Computational notebook: a nanobody against an MPN domain-containing protein

The surface covered here is a largely greasy patch on an MPN domain-containing protein from Gammaproteobacteria. Strands supply aliphatic and aromatic side chains, neighbouring loops add more along with exposed backbone, and acidic residues sit among them. The binder is a nanobody, numbered sequentially along its chain. All structures here are computed, and each effect on binding is likewise a calculation, drawn from how a structure prediction model rated the interface; nothing was measured.

Target sequence: MNLLRPRIALLEYEVFMVVFLDSQHKVIAIEEMFRGSISSASVYPREVAKAVLMHNAVAVIFAHNHPSGQTDPSLADKDITHALMNALSLFDVRVLDHFIFGAGPTVSMAERGML

Starting binder sequence: QVQLQESGGGLVQAGGSLRLSCAASGSIETVLLMGWYRQAPGKEREFVAGILYGGSTNYADSVKGRFTISRDNAKNTVYLQMNSLKPEDTAVYYCAVLALIIRRGPGGGFSIEQYWGQGTQVTVSS

A model of the two together, with the target as the first chain:
């Protein structure tokens, strides 16, 4: 039997989402922060930090997709995650995870030891 | 456990309209992304439309201008208004969501999970 797994590319472009959490880990807000290729040139830690302070968040979760559907984190994903962690650490805001979703199972960068 | 319930499918003549609904229920902290896929006989499942929590939308080129996606965050429900239907729109339409799950108790944590509905048939006769 030829089993073709469905591809879940819910978006035709890359989107970078931030989930903002309070001290009780309740979701305060969810924002689509960036569109297009996710890189240091398109994701701005300054804008994420501004949003964190605006929401009074103490923790965040990042999530983004790859339009190809593959969910292995790229070097660029790792680089931008670390840049955001460094920026937010100045405000004592914790990055709890970065999820990559696509056609297969969602990947947690924290579970892979990449944070 | 998350469950998706689609409704609103059926038989319609070309040029007609249908409105699909999908309600997500169960142990959901929030739904980040909701959307619709379709699968015609003998073809791969293809993206139709998606909508983010904040309302940003995306459409497949083949449906742009004819279909409109919307969501009700309070009800965790997504809608697909399908206008100017064509025979090539005939397919089983599947609801899909990306949900944030926050687990309580020992071994708690966060996860983001994808869920699919069981599908609803849309048939467009010429």
């Amino acid at each position: 039997m030829n089993l073709l797994r469905p591809r879940i590319a819910l978006l035709e472009y890359e989107v970078f989402m931030v989930v903002f959490l309070d001290s009780q880990h309740k979701v305060i807000a969810i924002e689509e922060m960036f569109r297009g290729s996710i890189s240091s040139a398109s994701v701005y830690p300054r804008e994420v930090a501004k949003a964190v302070l605006m929401h009074n968040a103490v923790a965040v979760i990042f999530a983004h997709n790859h339009p190809s559907g593959q969910t292995d984190p790229s070097l660029a994903d790792k680089d931008i995650t670390h840049a955001l962690m460094n920026a937010l650490s100045l405000f004592d805001v914790r990055v709890l995870d970065h999820f990559i979703f696509g056609a297969g199972p969602t990947v947690s960068m924290a579970e892979r030891g990449m944070l | 456990q998350v469950q998706l319930q689609e409704s609103g499918g059926g038989l319609v003549q070309a040029g007609g309209s249908l409105r699909l609904s999908c309600a997500a229920s169960g142990s959901i902290e929030t739904v980040l992304l909701m959307g619709w896929y379709r699968q015609a006989p003998g073809k791969e499942r293809e993206f139709v439309a998606g909508i983010l929590y904040g309302g940003s939308t995306n459409y497949a080129d083949s449906v742009k201008g004819r279909f409109t996606i919307s969501r009700d965050n309070a009800k965790n429900t997504v809608y697909l208004q399908m206008n100017s239907l064509k025979p090539e729109d005939t397919a089983v339409y599947y609801c899909a969501v990306l949900a944030l799950i926050i687990r309580r108790g020992p071994g708690g944590g966060f996860s983001i999970e994808q869920y699919w509905g069981q599908g609803t048939q849309v048939t467009v006769s010429s």

In the starting model, the binder's CDR1 places Leu32 against target Ile30 and Leu33 against target Leu10 and Leu11. In CDR2, Leu52 lies against target Glu32. In CDR3, Leu98 meets target Phe101, Phe110 sits among target Leu21, His25 and Ile61, and Ile112 rests on target Phe99. Framework Tyr37 hydrogen-bonds to the target backbone at Ala9 and Leu10.

1. Variant E29Q with L32M, both in CDR1. Here's my read on the pair: probably a gain in predicted affinity. Leu32 touches target Ile30; Met32 keeps that contact and adds target Met17. Residue 29 stays at the margin near target Val27. Methionine's longer, flexible side chain may suit this greasy spot, though the two mutations are not separated. The running best now carries Gln29 and Met32.

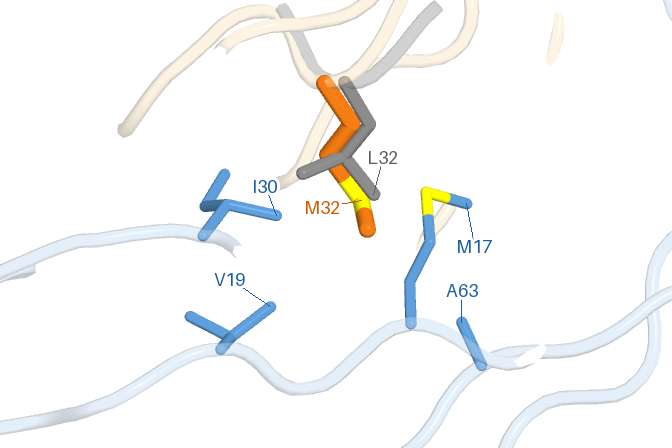
L32M beside target Met17, Val19, Ile30 and Ala63, with the old side chain gray, the new one orange and the target's residues blue. Here and below, any dashes link polar atoms that lie close in one sampled model; the text goes by what most predictions agree on, which may be fewer bonds.

2. Variant L33M in CDR1 with V97P in CDR3. If the binder undergoes both mutations, its complex with the target is predicted to form far less readily. Leu33 had rested on target Leu10 and Leu11, while Val97 had no steady partner. The model offers no trustworthy placement for either new residue, so contacts cannot explain the loss. Proline does restrict the backbone, which may matter in a loop. The running best is unchanged.

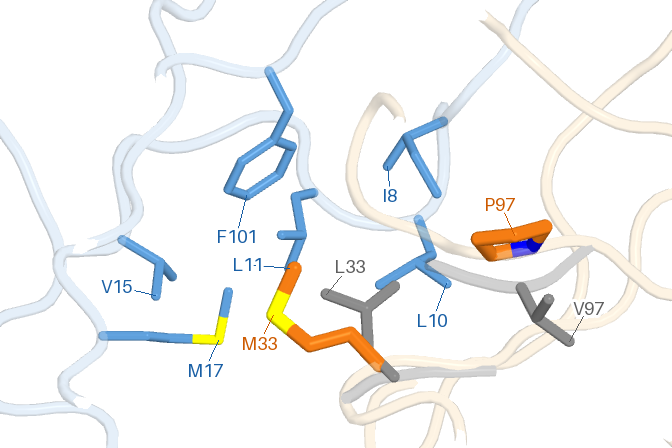
L33M and V97P, laid onto the earlier design's pose, near target Ile8, Leu10, Leu11, Val15, Met17 and Phe101.

3. Variant G35E in CDR1 with L98I in CDR3. Checked in silico; looks like a severe predicted binder downgrade. Gly35 had no steady contact; Glu35 lies against target Ile8 and Leu10 and hydrogen-bonds to the backbone of Leu10. Ile98 keeps target Phe101 and adds Ile8. The pose shifts, and Tyr37 loses its hold on Leu10. A bulky, charged side chain replacing glycine may be part of the trouble. The running best stands.

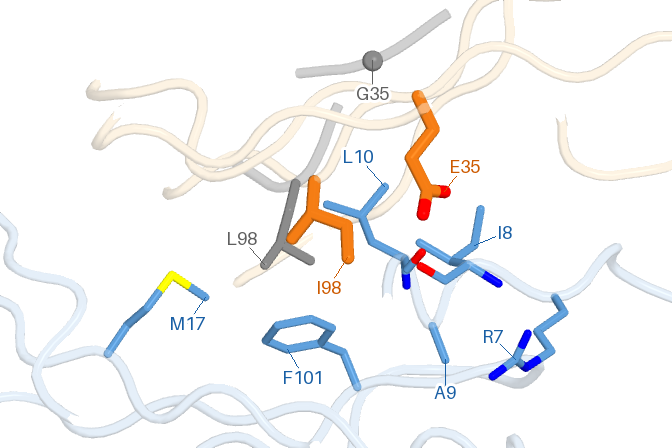
G35E and L98I near target Arg7, Ile8, Ala9, Leu10, Met17 and Phe101.

4. Variant Q29L in CDR1 with L100I in CDR3. Here's my read: probably a loss in predicted affinity. Gln29 grazes target His25, Lys26 and Val27; Leu29 settles more firmly on Leu21 and Val27. Ile100 moves onto target Phe99, where Leu100 had only light contacts with Val19, Val27 and Ile61. The pose shifts, and Tyr37 trades its hydrogen bond to the backbone of Leu10 for one to Arg7. The added greasy contacts do not explain the loss. This variant is not carried forward.

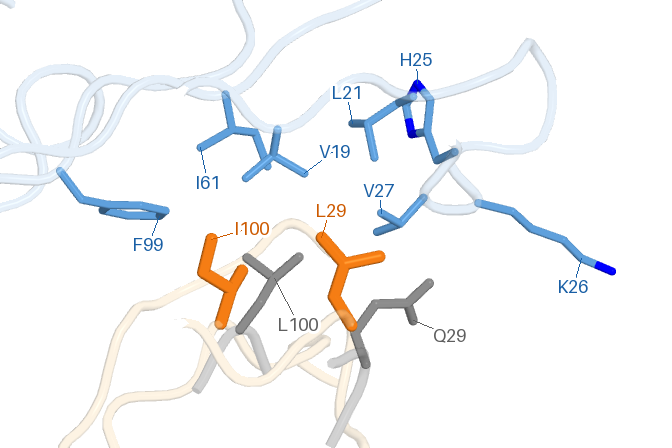
Q29L and L100I near target Val19, Leu21, His25, Lys26, Val27, Ile61 and Phe99.

5. Variant M34Q in CDR1 with I112V in CDR3. If the binder undergoes both, its complex with the target is predicted to form about as readily. Residue 34 has no steady target contact before or after. Val112 stays on target Phe99, touches Thr106 and keeps its backbone hydrogen bond there. Valine is only slightly smaller than isoleucine and equally greasy, which may be why little changes. A salt bridge between binder Arg103 and target Glu111 disappears without an overall penalty. The running best is kept.

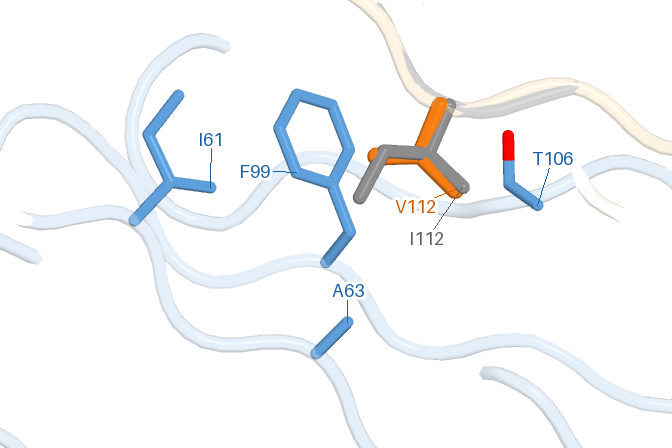
I112V near target Ile61, Ala63, Phe99 and Thr106.

6. Variant L98E with I112A, both in CDR3. Checked in silico; looks like a severe predicted binder downgrade. Glu98 still touches target Phe101 and gains a hydrogen bond to Thr106. Ala112 still reaches Phe99 and Thr106 but loses the backbone hydrogen bond to Thr106. The pose shifts, with Met32 leaving target Ile30 and Tyr37 leaving Leu10. Putting a charge at one greasy contact and shrinking another plausibly weakens the fit; the shares are unknown. The running best holds.

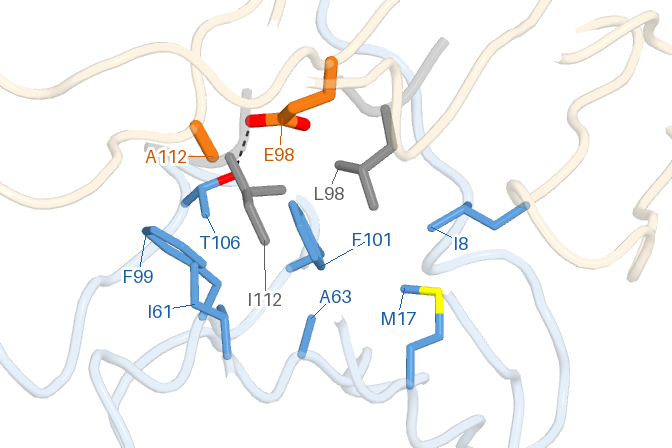
L98E and I112A near target Ile8, Met17, Ile61, Ala63, Phe99, Phe101 and Thr106.

7. Variant G35A in CDR1 with L100F in CDR3. Here's my read: probably a loss in predicted affinity. Ala35, like Gly35, finds no steady target partner. Phe100 makes fuller contact than Leu100 did, reaching target Val19, Leu21, Val27 and Ile61, while the Arg103 salt bridge to target Glu111 is lost. Phenylalanine's bulk may strain this region despite the extra contact. The running best remains as it was.

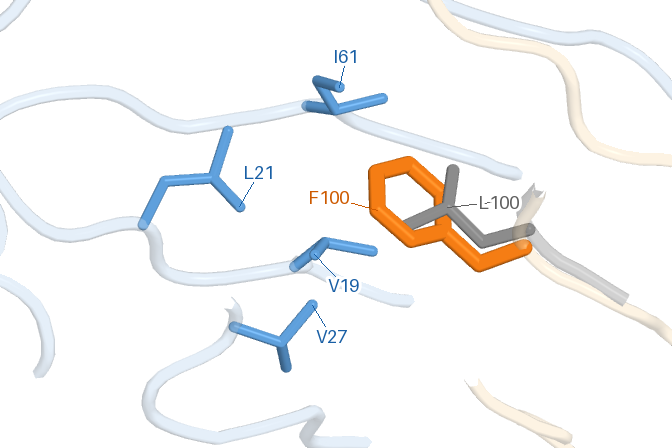
L100F near target Val19, Leu21, Val27 and Ile61.

8. Variant M32W in CDR1 with G50F in CDR2. If the binder undergoes both, its complex with the target is predicted to form far less readily. Met32 had lain against target Met17 and Ile30; Gly50 had no steady contact. Neither aromatic replacement receives a reliable position, so the new contacts cannot be read. Both mutations add considerable bulk, a possible cause that cannot be assigned to one site. The running best is retained.

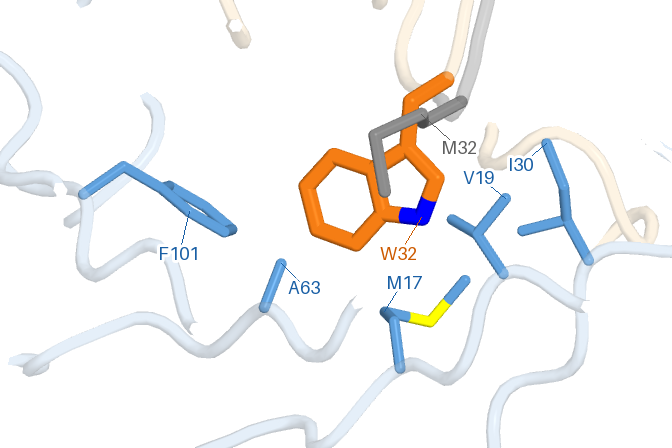
M32W near target Met17, Val19, Ile30, Ala63 and Phe101.

9. Variant N58R in CDR2 with S111R in CDR3. Checked in silico; looks like a wash by prediction. Arg58 lies more fully on target Tyr13 than Asn58 did. Arg111 rests on target Phe99 and forms a salt bridge with target Glu111. Opposite charges suit each other there, but the exposed setting of such contacts may limit their worth. The running best does not change.

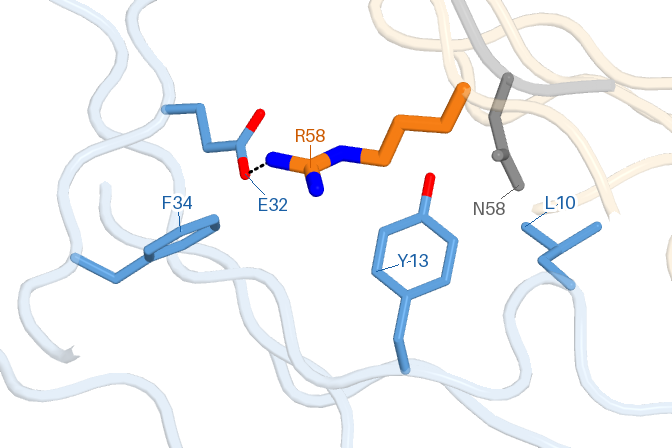
N58R near target Leu10, Tyr13, Glu32 and Phe34.

10. Variant G50L in CDR2 with L98E in CDR3. Here's my read: probably a loss in predicted affinity. Leu50 gains contact with target Leu11. Glu98 keeps Phe101 and hydrogen-bonds to Thr106. Yet the pose shifts: Met32 leaves target Ile30, and Tyr37 gives up its contact and hydrogen bond at Leu10 for a contact with Leu4. A charged residue in a greasy contact may contribute, but G50L is an equally open suspect. The running best stays in place.

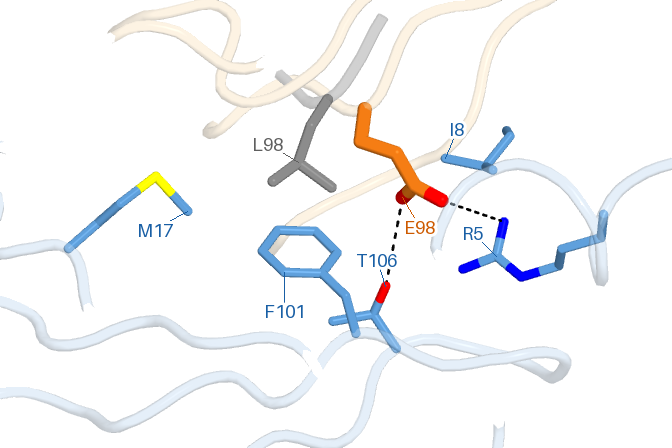
L98E near target Arg5, Ile8, Met17, Phe101 and Thr106.

11. Variant L33R in CDR1 with L52Y in CDR2. If the binder undergoes both, its complex with the target is predicted to form less readily. Arg33 swaps the greasy contacts with target Leu10 and Leu11 for a salt bridge to Glu12. Tyr52 hydrogen-bonds to Glu12 and touches Val15, Met17 and Glu32. The pose shifts, and Tyr37 loses Leu10. The new polar links may not repay the lost greasy contact. The running best persists.

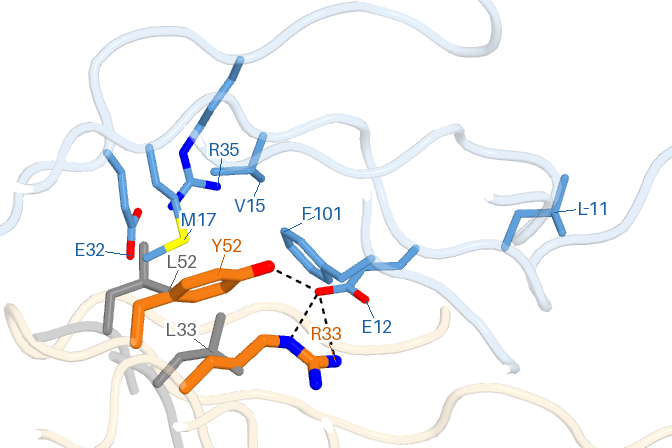
L33R and L52Y near target Leu11, Glu12, Val15, Met17, Glu32, Arg35 and Phe101.

12. Variant M32L in CDR1 with L100I in CDR3. Checked in silico; looks like a severe predicted binder downgrade. Leu32 keeps target Met17 but loses Ile30. Ile100 retains only a faint touch on Val19. The pose shifts, costing Tyr37 its Leu10 interactions and Ile112 its backbone hydrogen bond to Thr106. Leucine's shorter reach may account for the lost Ile30 contact, though not necessarily for the whole decline. The running best keeps Met32 and Leu100.

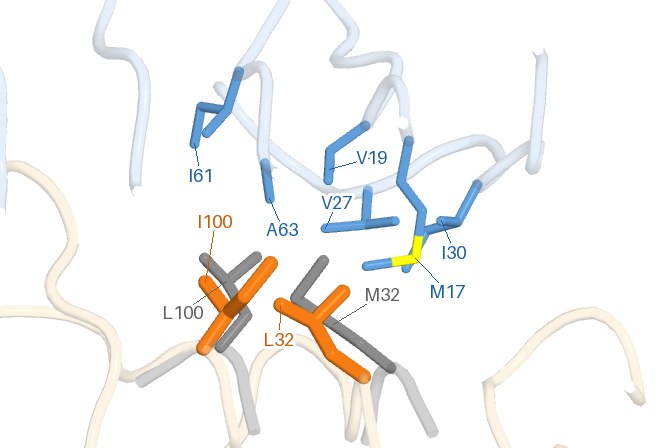
M32L and L100I near target Met17, Val19, Val27, Ile30, Ile61 and Ala63.

13. Variant G35W in CDR1 with I112H in CDR3. Here's my read: probably a large loss in predicted affinity. Gly35 had no steady target contact, while Ile112 sat on Phe99 and hydrogen-bonded through its backbone to Thr106. The model does not place either replacement dependably. Tryptophan is far bulkier than glycine and histidine more polar than isoleucine; either could disturb the fit. The running best goes forward untouched.

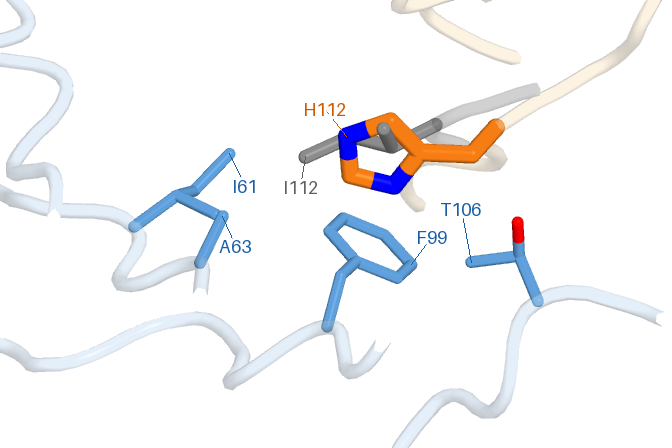
I112H near target Ile61, Ala63, Phe99 and Thr106.

14. Variant L52H in CDR2 with S111E in CDR3. If the binder undergoes both, its complex with the target is predicted to form less readily. His52 only brushes target Met17 and Glu32, a weaker contact than Leu52 made with Glu32. The binder's Glu111 comes near the target's own Glu111. Repulsion between these like charges is a plausible cost, but the mutations are not separated. The running best is still the reference.

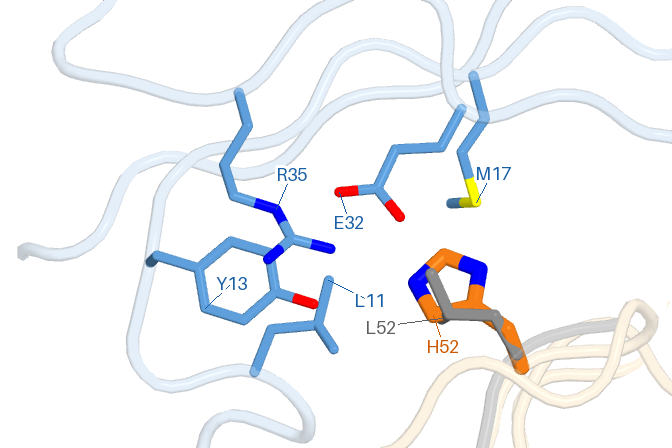
L52H near target Leu11, Tyr13, Met17, Glu32 and Arg35.

15. Variant L52N in CDR2 with L98Y in CDR3. Checked in silico; looks like a severe predicted binder downgrade. Asn52 stays against target Glu32 and adds a hydrogen bond to it. Tyr98 still touches Phe101, but Tyr37 loses Leu10 and Gln114 loses its hydrogen bond to the backbone of Gly102. Tyrosine's size may disturb this part of CDR3, though the pair alone cannot prove it. The running best continues with Leu52 and Leu98.

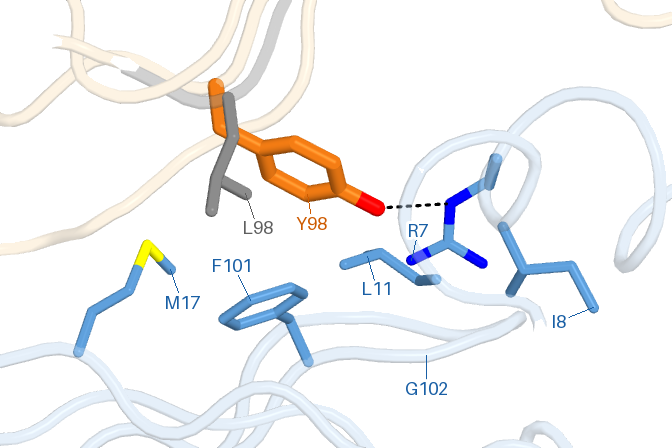
L98Y near target Arg7, Ile8, Leu11, Met17, Phe101 and Gly102.

16. Variant L52N in CDR2 with I112V in CDR3. Here's my read: probably a gain in predicted affinity. Asn52 again contacts target Glu32 and hydrogen-bonds to it, an interaction leucine's side chain cannot make. Val112 keeps both Phe99 and the backbone hydrogen bond to Thr106. Because I112V came out level alongside M34Q, the polar match at Glu32 is a reasonable source of the gain, not a proven one. The running best now adds Asn52 and Val112.

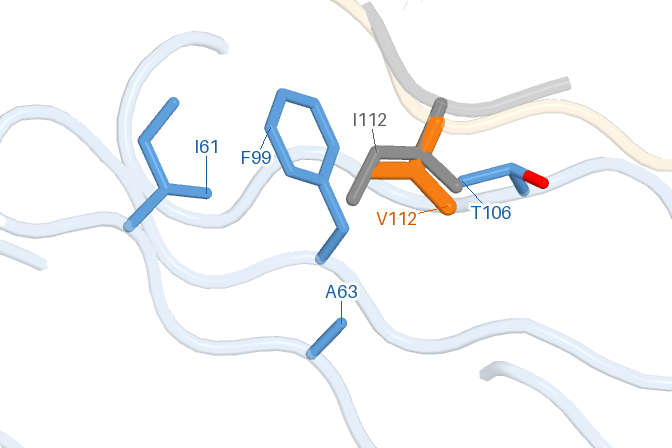
I112V near target Ile61, Ala63, Phe99 and Thr106.

17. Variant L33Y in CDR1 with Y53L in CDR2. If the binder undergoes both, its complex with the target is predicted to form more readily. Leu33 had touched target Leu11 and Met17; Tyr33 lies on Leu10 and Leu11. Leu53 keeps Ile30 but gives up Ala29. Elsewhere, Thr30 gains Ile30 and Leu100 gains Val19. Tyrosine's broad ring may suit the leucine pair, while leucine offers a greasy match to Ile30. Their shares are unresolved. The running best takes on Tyr33 and Leu53.

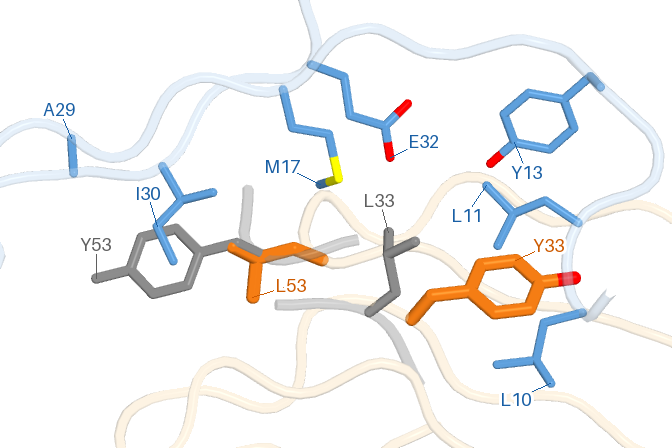
L33Y and Y53L near target Leu10, Leu11, Tyr13, Met17, Ala29, Ile30 and Glu32.

18. Variant Y33H in CDR1 with G107A in CDR3. Checked in silico; looks like a predicted binder downgrade. His33 still lies on target Leu10 and Leu11, so the listed contacts there do not explain the drop. Ala107 loses the slight touches Gly107 had with Ile61, Leu96 and Asp97. Histidine's smaller, more polar ring may be a poorer match to two leucines, but G107A could also contribute. The running best retains Tyr33 and Gly107.

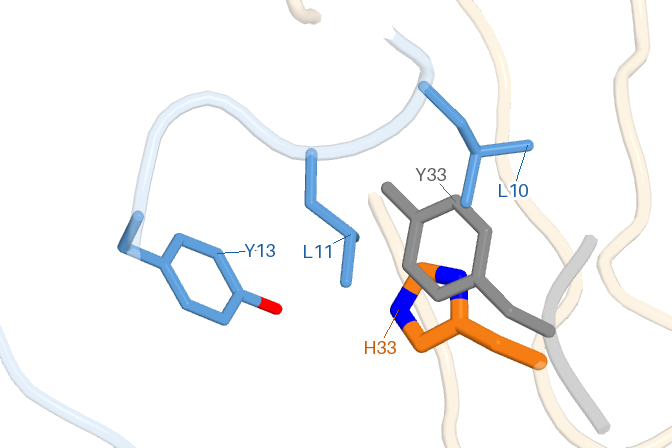
Y33H near target Leu10, Leu11 and Tyr13.

The overall best is therefore the design from variant 17, with E29Q, L32M, L33Y, L52N, Y53L and I112V relative to the start. It is predicted to bind far better than the starting design.

Final binder sequence: QVQLQESGGGLVQAGGSLRLSCAASGSIQTVMYMGWYRQAPGKEREFVAGINLGGSTNYADSVKGRFTISRDNAKNTVYLQMNSLKPEDTAVYYCAVLALIIRRGPGGGFSVEQYWGQGTQVTVSS

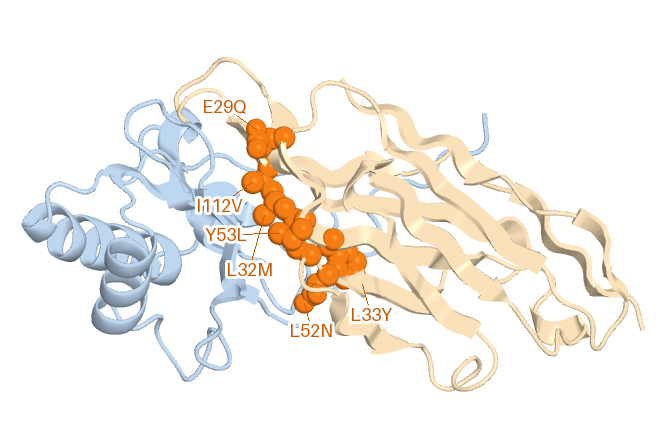
The whole final complex, with the target pale blue, the binder pale orange and the side chains that differ from the start shown as orange spheres.

What this target wants from a binder, as the predictions favor it:

In CDR1, position 32 favors a flexible greasy side chain against target Met17 and Ile30: methionine stands, while leucine and tryptophan came with losses. Position 33 favors tyrosine over target Leu10 and Leu11. Arginine, histidine and methionine there all belonged to weaker pairs.

In CDR2, position 52 favors asparagine, which can hydrogen-bond to target Glu32, provided the rest of the interface holds. Leucine at 53 suits target Ile30, though its benefit was never separated from that of Tyr33.

In CDR3, keep Leu98 against target Phe101: isoleucine, glutamate and tyrosine all appeared in losing pairs. Keep Leu100 too, since isoleucine and phenylalanine did no better. Position 112 accepts isoleucine or valine near target Phe99 and Thr106; alanine and histidine accompanied large losses. At 111, avoid a negative charge near target Glu111; arginine was tolerated without clear gain.

Leave glycine at 35 and 50, where every larger residue tried came with a loss, always beside another mutation. Finally, protect framework Tyr37's hydrogen bond to the backbone of target Leu10. Many weaker variants lost it, although that may be a symptom of a shifted pose rather than its cause. More contacts alone do not ensure a better prediction; the new side chain must also leave the overall fit intact.